# Mutating a minibinder against a Chloracidobacterium response regulatory domain

The target was a response regulatory domain-containing protein from Chloracidobacterium.

Target sequence: MKRVLVADDDIGIRAVIKSTLGREFEVVTVENGKLALEALQRDPQIACLLLDLDMPEMDGSETYRRLRQMPALADLPVIILTGNTSVQTEVDALRAGVVTYFRKPFSPGQLLSIVKATTRQRP

Starting minibinder: SLSEAQKAKQPLDRQRAFSEGKYDEASDAIKQDKKEGSEASRALVREKLQNFKKAAAKQRYLKFQFKAAEARERNQ

All structures and binding effects described here were computed, not measured.

## p.Ile30Ser

The first mutant changed Ile30, on the binder's first helix, which rested against target Val87, Gln88 and Val91. After p.Ile30Ser, predicted affinity was far lower. No reliable bound pose emerged, perhaps because small, polar serine covers those valines poorly.

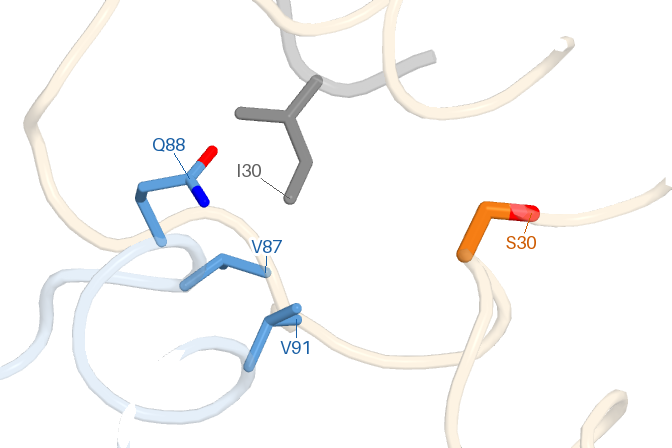
p.Ile30Ser overlaid on the parent pose, with the old side chain gray, the new one orange and target Val87, Gln88 and Val91 blue. The close-ups each come from a single predicted structure, whose polar contacts are dashed; a bond that most other predictions lack is treated as absent in the text.

## p.Lys53Arg

On the binder's second helix, Lys53 formed a salt bridge with target Glu90 and touched target Leu94. Predicted affinity after p.Lys53Arg stood far below that of the parent sequence. The binder could not be placed reliably, and since arginine keeps the positive charge, charge alone did not explain the loss.

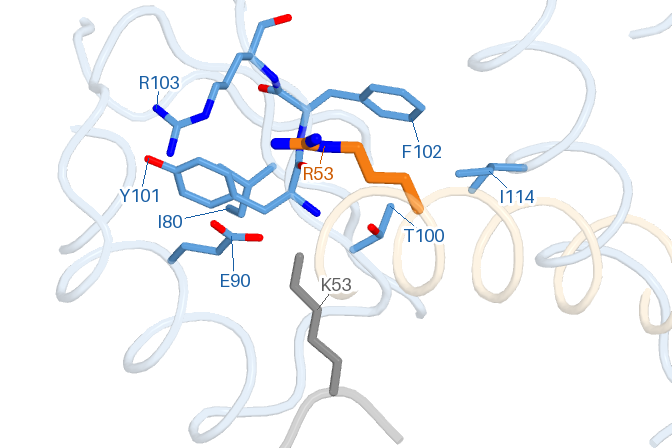
p.Lys53Arg overlaid on the parent pose, with target residues including Glu90, Tyr101 and Arg103.

## p.Phe52Tyr

Binder Phe52, also on the second helix, lay against target Val91, Leu94 and Arg95. Placing p.Phe52Tyr in the parent sequence shifted predicted binding unfavorably. The pose was uncertain, but an added hydroxyl may be costly to accommodate on this largely nonpolar patch.

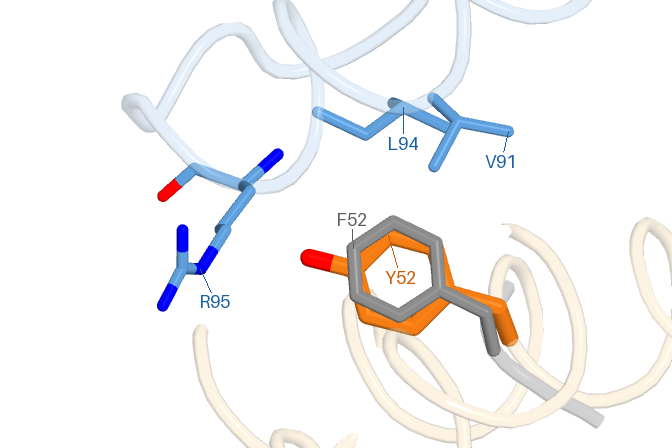
p.Phe52Tyr beside target Val91, Leu94 and Arg95.

## p.Ala26Val and p.Asn51Asp

Neither Ala26 on the binder's first helix nor Asn51 on its second touched the target consistently. The effect of p.Ala26Val with p.Asn51Asp on computed binding was favorable, and this mutant became the parent sequence.

Binder Val26 now met target Val91, and binder Leu49 reached target Val87, while Asp51 made no lasting contact. Fuller hydrophobic packing was the likely benefit, although neither mutation was tested alone.

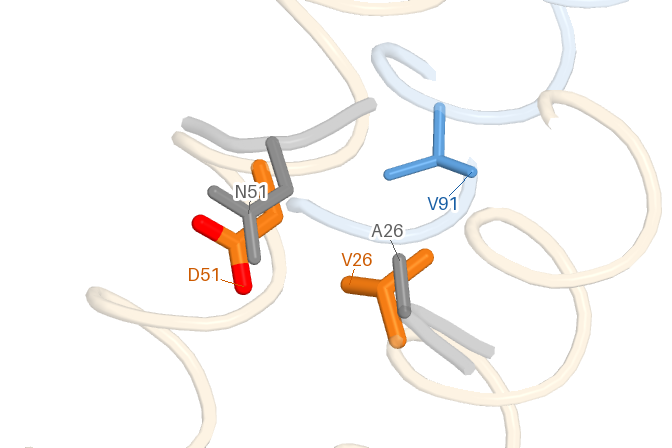
p.Ala26Val and p.Asn51Asp, shown with target Val91.

## p.Lys53His and p.Arg60Val

Binder Lys53 paired with target Glu90, while Arg60, farther along the same helix, touched target Val99 and hydrogen-bonded to its backbone. The affinity prediction for p.Lys53His with p.Arg60Val was a steep decline from the parent sequence. No dependable complex emerged. Histidine, being shorter and mostly neutral, probably could not sustain the salt bridge, and valine has no side-chain hydrogen bond to offer.

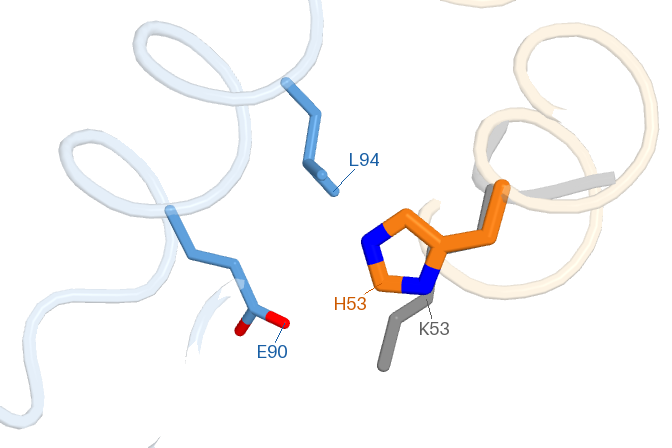
p.Lys53His overlaid on the parent pose near target Glu90 and Leu94.

## p.Val45Ile and p.Phe52Tyr

Val45, on the binder's second helix, only grazed target Val87, while binder Phe52 covered target Val91, Leu94 and Arg95. After p.Val45Ile and p.Phe52Tyr, modelled affinity was lower.

Ile45 settled against target Val87, and Tyr52 kept the ring's contacts while hydrogen-bonding to the backbone of target Arg95. Binder Tyr23 also gained a hydrogen bond to target Gln88. These added contacts did not account for the decline.

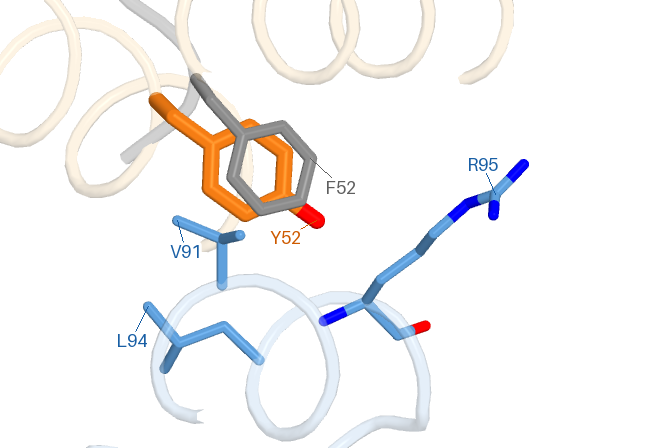
p.Phe52Tyr with target Val91, Leu94 and Arg95.

## p.Lys53Arg in the Val26 and Asp51 background

With Val26 and Asp51 in the binder, its Lys53 still bridged to target Glu90. Predicted affinity after p.Lys53Arg stood above that of the parent sequence, and the mutation was carried forward.

Arg53 kept the salt bridge, though it sat near the like charge of target Arg103. Binder Tyr23 lost its hydrogen bond to target Asp92, and binder Phe64 lost touch with target Pro123, so the contacts offered no clear explanation. The same mutation had been very costly earlier; perhaps the added packing around Val26 now steadied a pose that suited arginine.

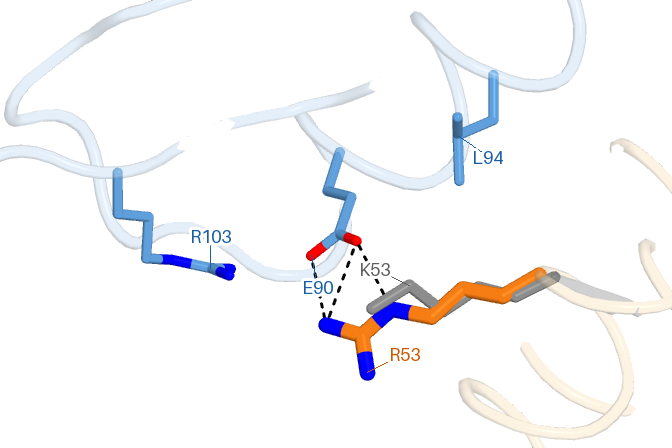
p.Lys53Arg among target Glu90, Leu94 and Arg103.

## p.Phe52Leu and p.Arg53Gln

Binder Phe52 sat on target Val91, Leu94 and Arg95, and its neighbor Arg53 paired with target Glu90. Introducing p.Phe52Leu and p.Arg53Gln shifted predicted binding sharply for the worse. The pose was unresolved, plausibly because an aromatic surface and a charge pair were removed together.

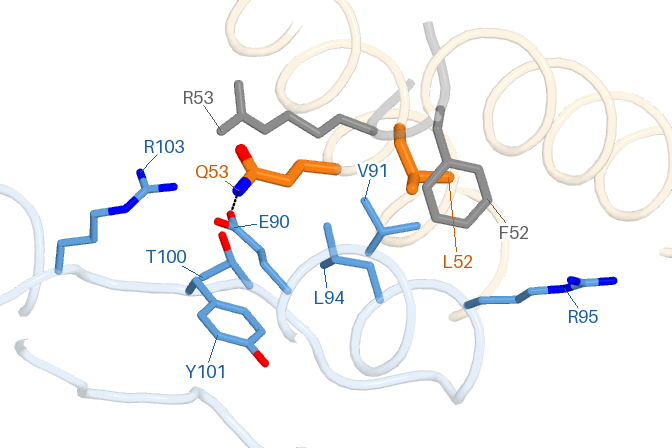
p.Phe52Leu and p.Arg53Gln, with target residues including Glu90, Val91, Leu94 and Arg95.

## p.Tyr23Trp and p.Lys67His

Tyr23, on the binder's first helix, leaned on target Val91 and Arg95, and Lys67, late in its second, formed a salt bridge with target Asp75. The predicted effect of p.Tyr23Trp with p.Lys67His was severely detrimental. No trustworthy pose remained. Crowding by tryptophan, loss of the lysine's charge or both could have been responsible.

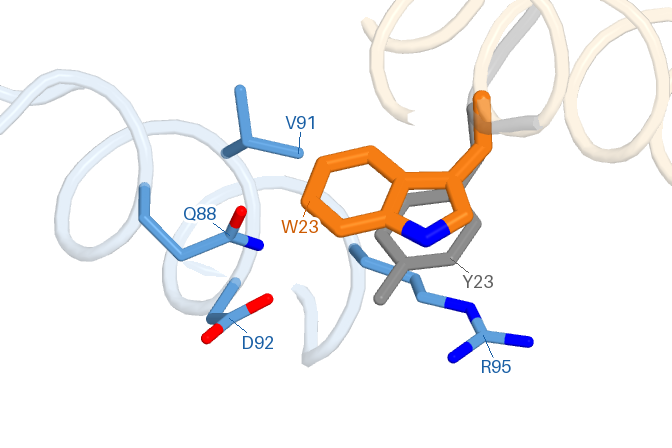
p.Tyr23Trp overlaid on the parent pose beside target Gln88, Val91, Asp92 and Arg95.

## p.Arg60Ile and p.Phe64Trp

Along the binder's second helix, Arg60 touched target Val99, and Phe64 touched target Gln121 and Arg122. For p.Arg60Ile with p.Phe64Trp, computed affinity showed an improvement over the parent sequence, and both were kept.

Ile60 lay against target Gly97, Trp64 spanned target Pro77 and Arg122, and binder Lys63 regained a salt bridge with target Asp75. Glycine leaves room for a branched side chain and proline pairs well with a broad ring, so either mutation may have improved the fit to these loops.

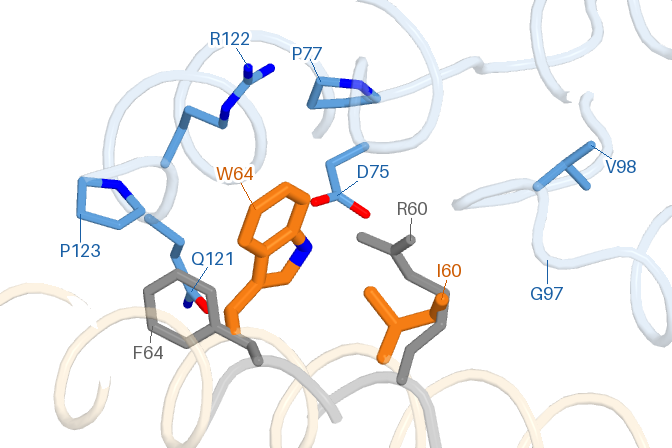
p.Arg60Ile and p.Phe64Trp, with target residues including Asp75, Pro77, Gly97 and Arg122.

## p.Ile30Trp and p.Lys67Glu

Binder Ile30 contacted target Val87, and binder Lys67 paired with target Asp75. After p.Ile30Trp and p.Lys67Glu, expected affinity was much lower. The complex had no well-defined arrangement. Tryptophan may have been too bulky, while glutamate would tend to repel the aspartate that lysine had attracted.

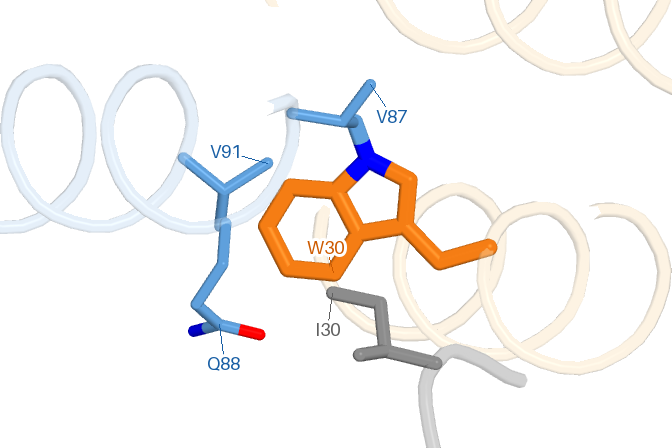
p.Ile30Trp beside target Val87, Gln88 and Val91.

## p.Glu20Gly and p.Phe52Leu

Glu20, on the binder's first helix, formed a salt bridge with target Arg95, which binder Phe52 also touched along with target Val91 and Leu94. Modelled affinity after p.Glu20Gly and p.Phe52Leu stood far below that of the parent sequence.

Gly20 made no stable contact, and Leu52 reached only target Val91 and Leu94. Binder Tyr23 shifted from target Val91 to Leu94 and lost a hydrogen bond to target Arg95. Together, these changes suggested a loosened hold on that arginine.

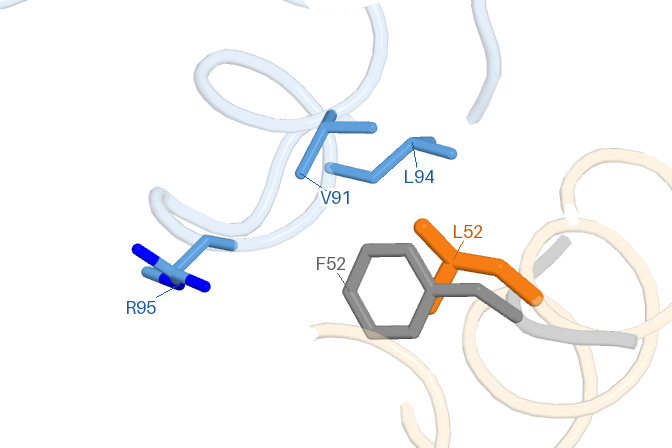
p.Phe52Leu with target Val91, Leu94 and Arg95.

## p.Val45Glu and p.Lys63Val

Binder Val45 now rested on target Val87, while binder Lys63 bridged to target Asp75 near the positive target Arg68. Adding p.Val45Glu and p.Lys63Val to the parent sequence shifted computed binding very unfavorably. No convincing pose was found. Putting a charge against the target's nonpolar Val87 was a plausible cause, though the change at binder position 63 may have contributed.

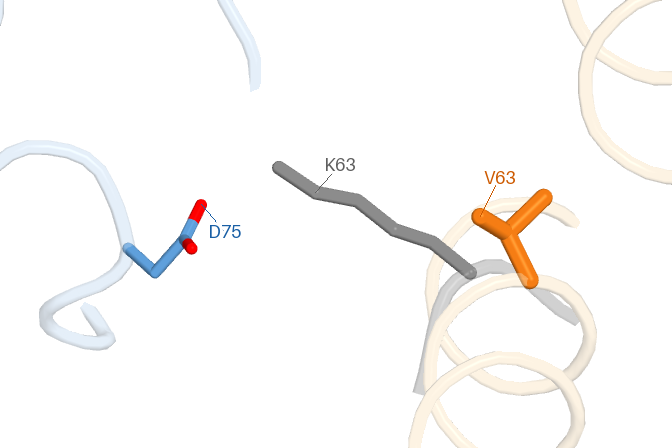
p.Lys63Val overlaid on the parent pose near target Asp75.

## p.Phe52Leu and p.Trp64Phe

Binder Phe52 covered target Val91, Leu94 and Arg95, and binder Trp64 covered target Pro77 and Arg122. The effect of p.Phe52Leu with p.Trp64Phe on predicted binding was detrimental.

Leu52 again missed target Arg95, although binder Ala56 picked up target Leu94. Phe64 kept target Pro77 but traded Arg122 for Thr118 and Gln121. Each smaller side chain gave up packing against an arginine, which may explain the decline.

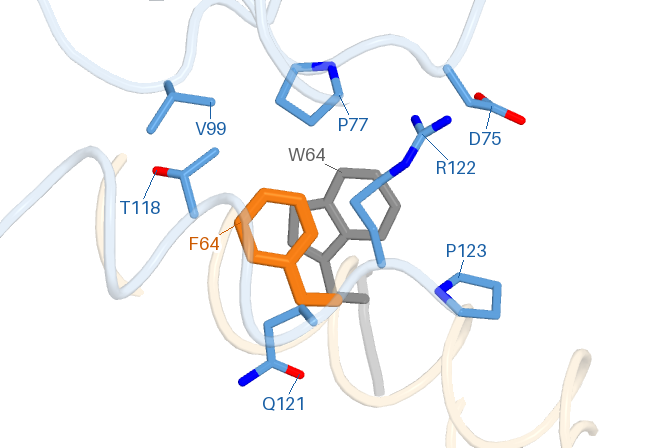
p.Trp64Phe, with target residues including Pro77, Thr118, Gln121 and Arg122.

## p.Phe52Trp

This mutant enlarged the ring of binder Phe52, which faced target Val91, Leu94 and Arg95. The affinity prediction for p.Phe52Trp was a large drop from the parent sequence. The binder's placement became uncertain, suggesting that the site could not comfortably hold tryptophan's fused rings.

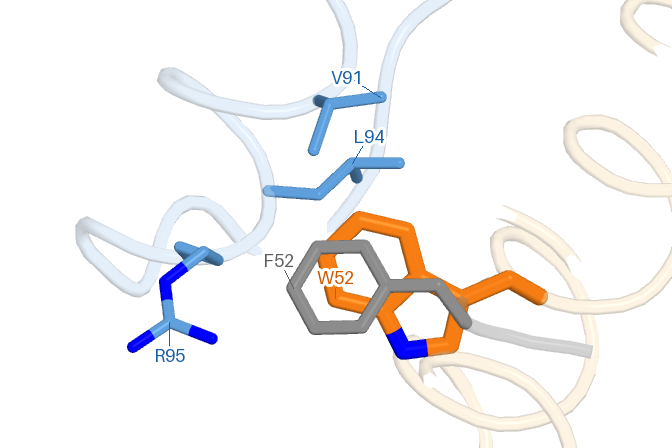
p.Phe52Trp beside target Val91, Leu94 and Arg95.

## p.Tyr23Leu

Binder Tyr23 lay against target Val91 and Arg95 and hydrogen-bonded to the latter. After p.Tyr23Leu, computed affinity was far lower. There was no reliable structure to inspect, but leucine lacks both the flat ring and the hydroxyl, so hydrophobicity alone was probably insufficient here.

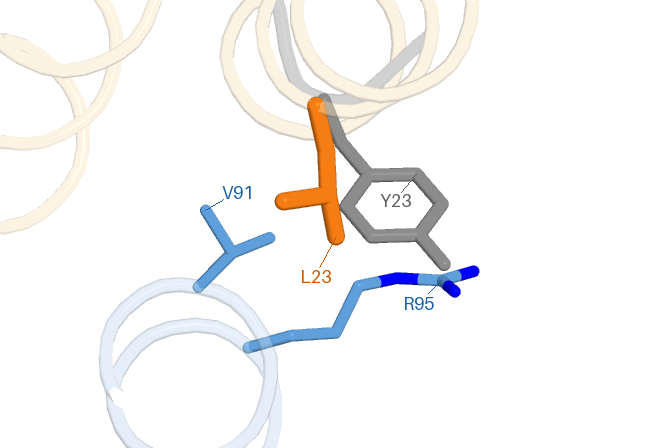
p.Tyr23Leu overlaid on the parent pose near target Val91 and Arg95.

## p.Phe52Gln and p.Arg53Tyr

Binder Phe52 contacted target Val91, Leu94 and Arg95, next to the salt bridge between binder Arg53 and target Glu90. Predicted affinity after p.Phe52Gln and p.Arg53Tyr stood far below that of the parent sequence. No clear binding mode emerged. Polar glutamine likely suited the nonpolar patch poorly, and tyrosine could not replace arginine's charge.

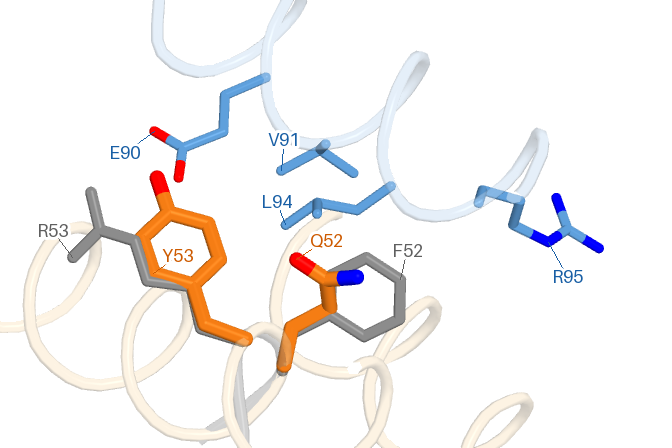
p.Phe52Gln and p.Arg53Tyr overlaid on the parent pose, with target Glu90, Val91, Leu94 and Arg95.

## p.Phe52Tyr and p.Lys63Thr

Binder Phe52 still sat on target Val91, Leu94 and Arg95, and binder Lys63 paired with target Asp75 close to target Arg68. Together, p.Phe52Tyr and p.Lys63Thr left predicted binding about where it was, and the parent sequence was retained.

Tyr52 touched target Val91 and Leu94 and hydrogen-bonded to the backbone of target Arg95, while binder Tyr23 lost its hydrogen bond to that arginine. Thr63 made no persistent contact. Relief of the repulsion from target Arg68 may have offset the lost salt bridge and any cost of tyrosine.

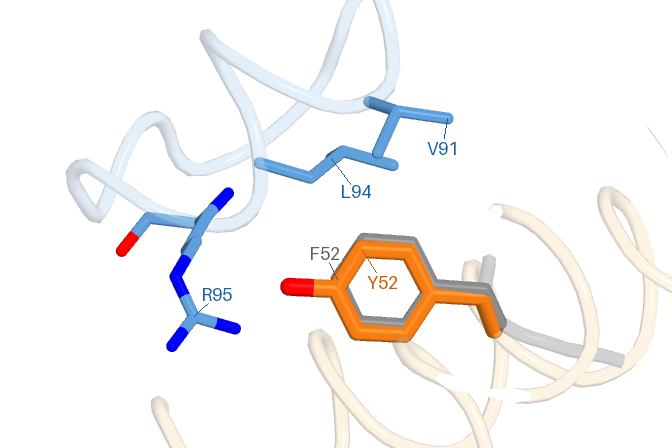
p.Phe52Tyr alongside target Val91, Leu94 and Arg95.

## The resulting design

The best design carried p.Ala26Val, p.Asn51Asp, p.Lys53Arg, p.Arg60Ile and p.Phe64Trp. Its predicted binding was far better than that of the starting minibinder, and its interface was modelled with confidence.

Final sequence: SLSEAQKAKQPLDRQRAFSEGKYDEVSDAIKQDKKEGSEASRALVREKLQDFRKAAAKQIYLKWQFKAAEARERNQ

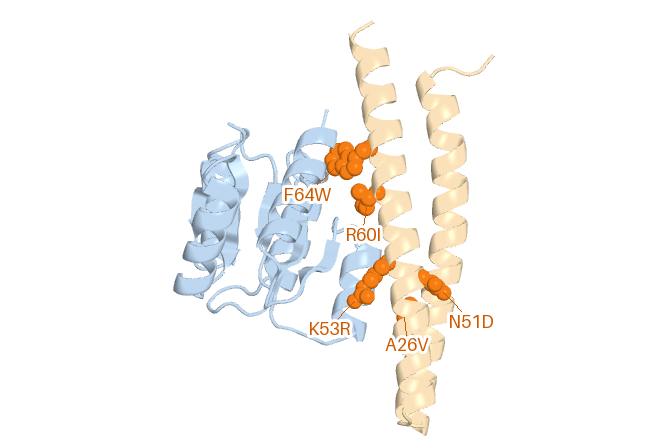
The final complex, with the target pale blue, the binder pale orange and side chains that differ from the start as orange spheres.

## What this target wants from a binder

The predictions favored close hydrophobic cover of the target helix bearing Val87, Val91 and Leu94. Medium-sized aliphatic side chains supplied it at binder Val26, Ile30, Val45 and Leu49, together with the rings of Tyr23 and Phe52. Opposite charges flanked this patch, with binder Glu20 meeting target Arg95 and binder Arg53 meeting target Glu90. Arginine was preferred to lysine at position 53 only once Val26 and Asp51 were present.

At the target's loops, the predictions favored binder Ile60 and Trp64 as a pair, against target Gly97, Pro77 and Arg122, with a positive side chain near target Asp75. Binder Lys63 appeared replaceable in one combination. Both mutants that lost Lys67 fared badly, although each carried another mutation.

The predictions argued against serine at binder position 30, leucine at 23 and tryptophan at 52, where even tyrosine at best broke even in a double mutant. They also disfavored combinations that removed the ring at 52, removed the charge at 20 or 53, put tryptophan at 23 or 30, or placed glutamate opposite target Val87 or Asp75.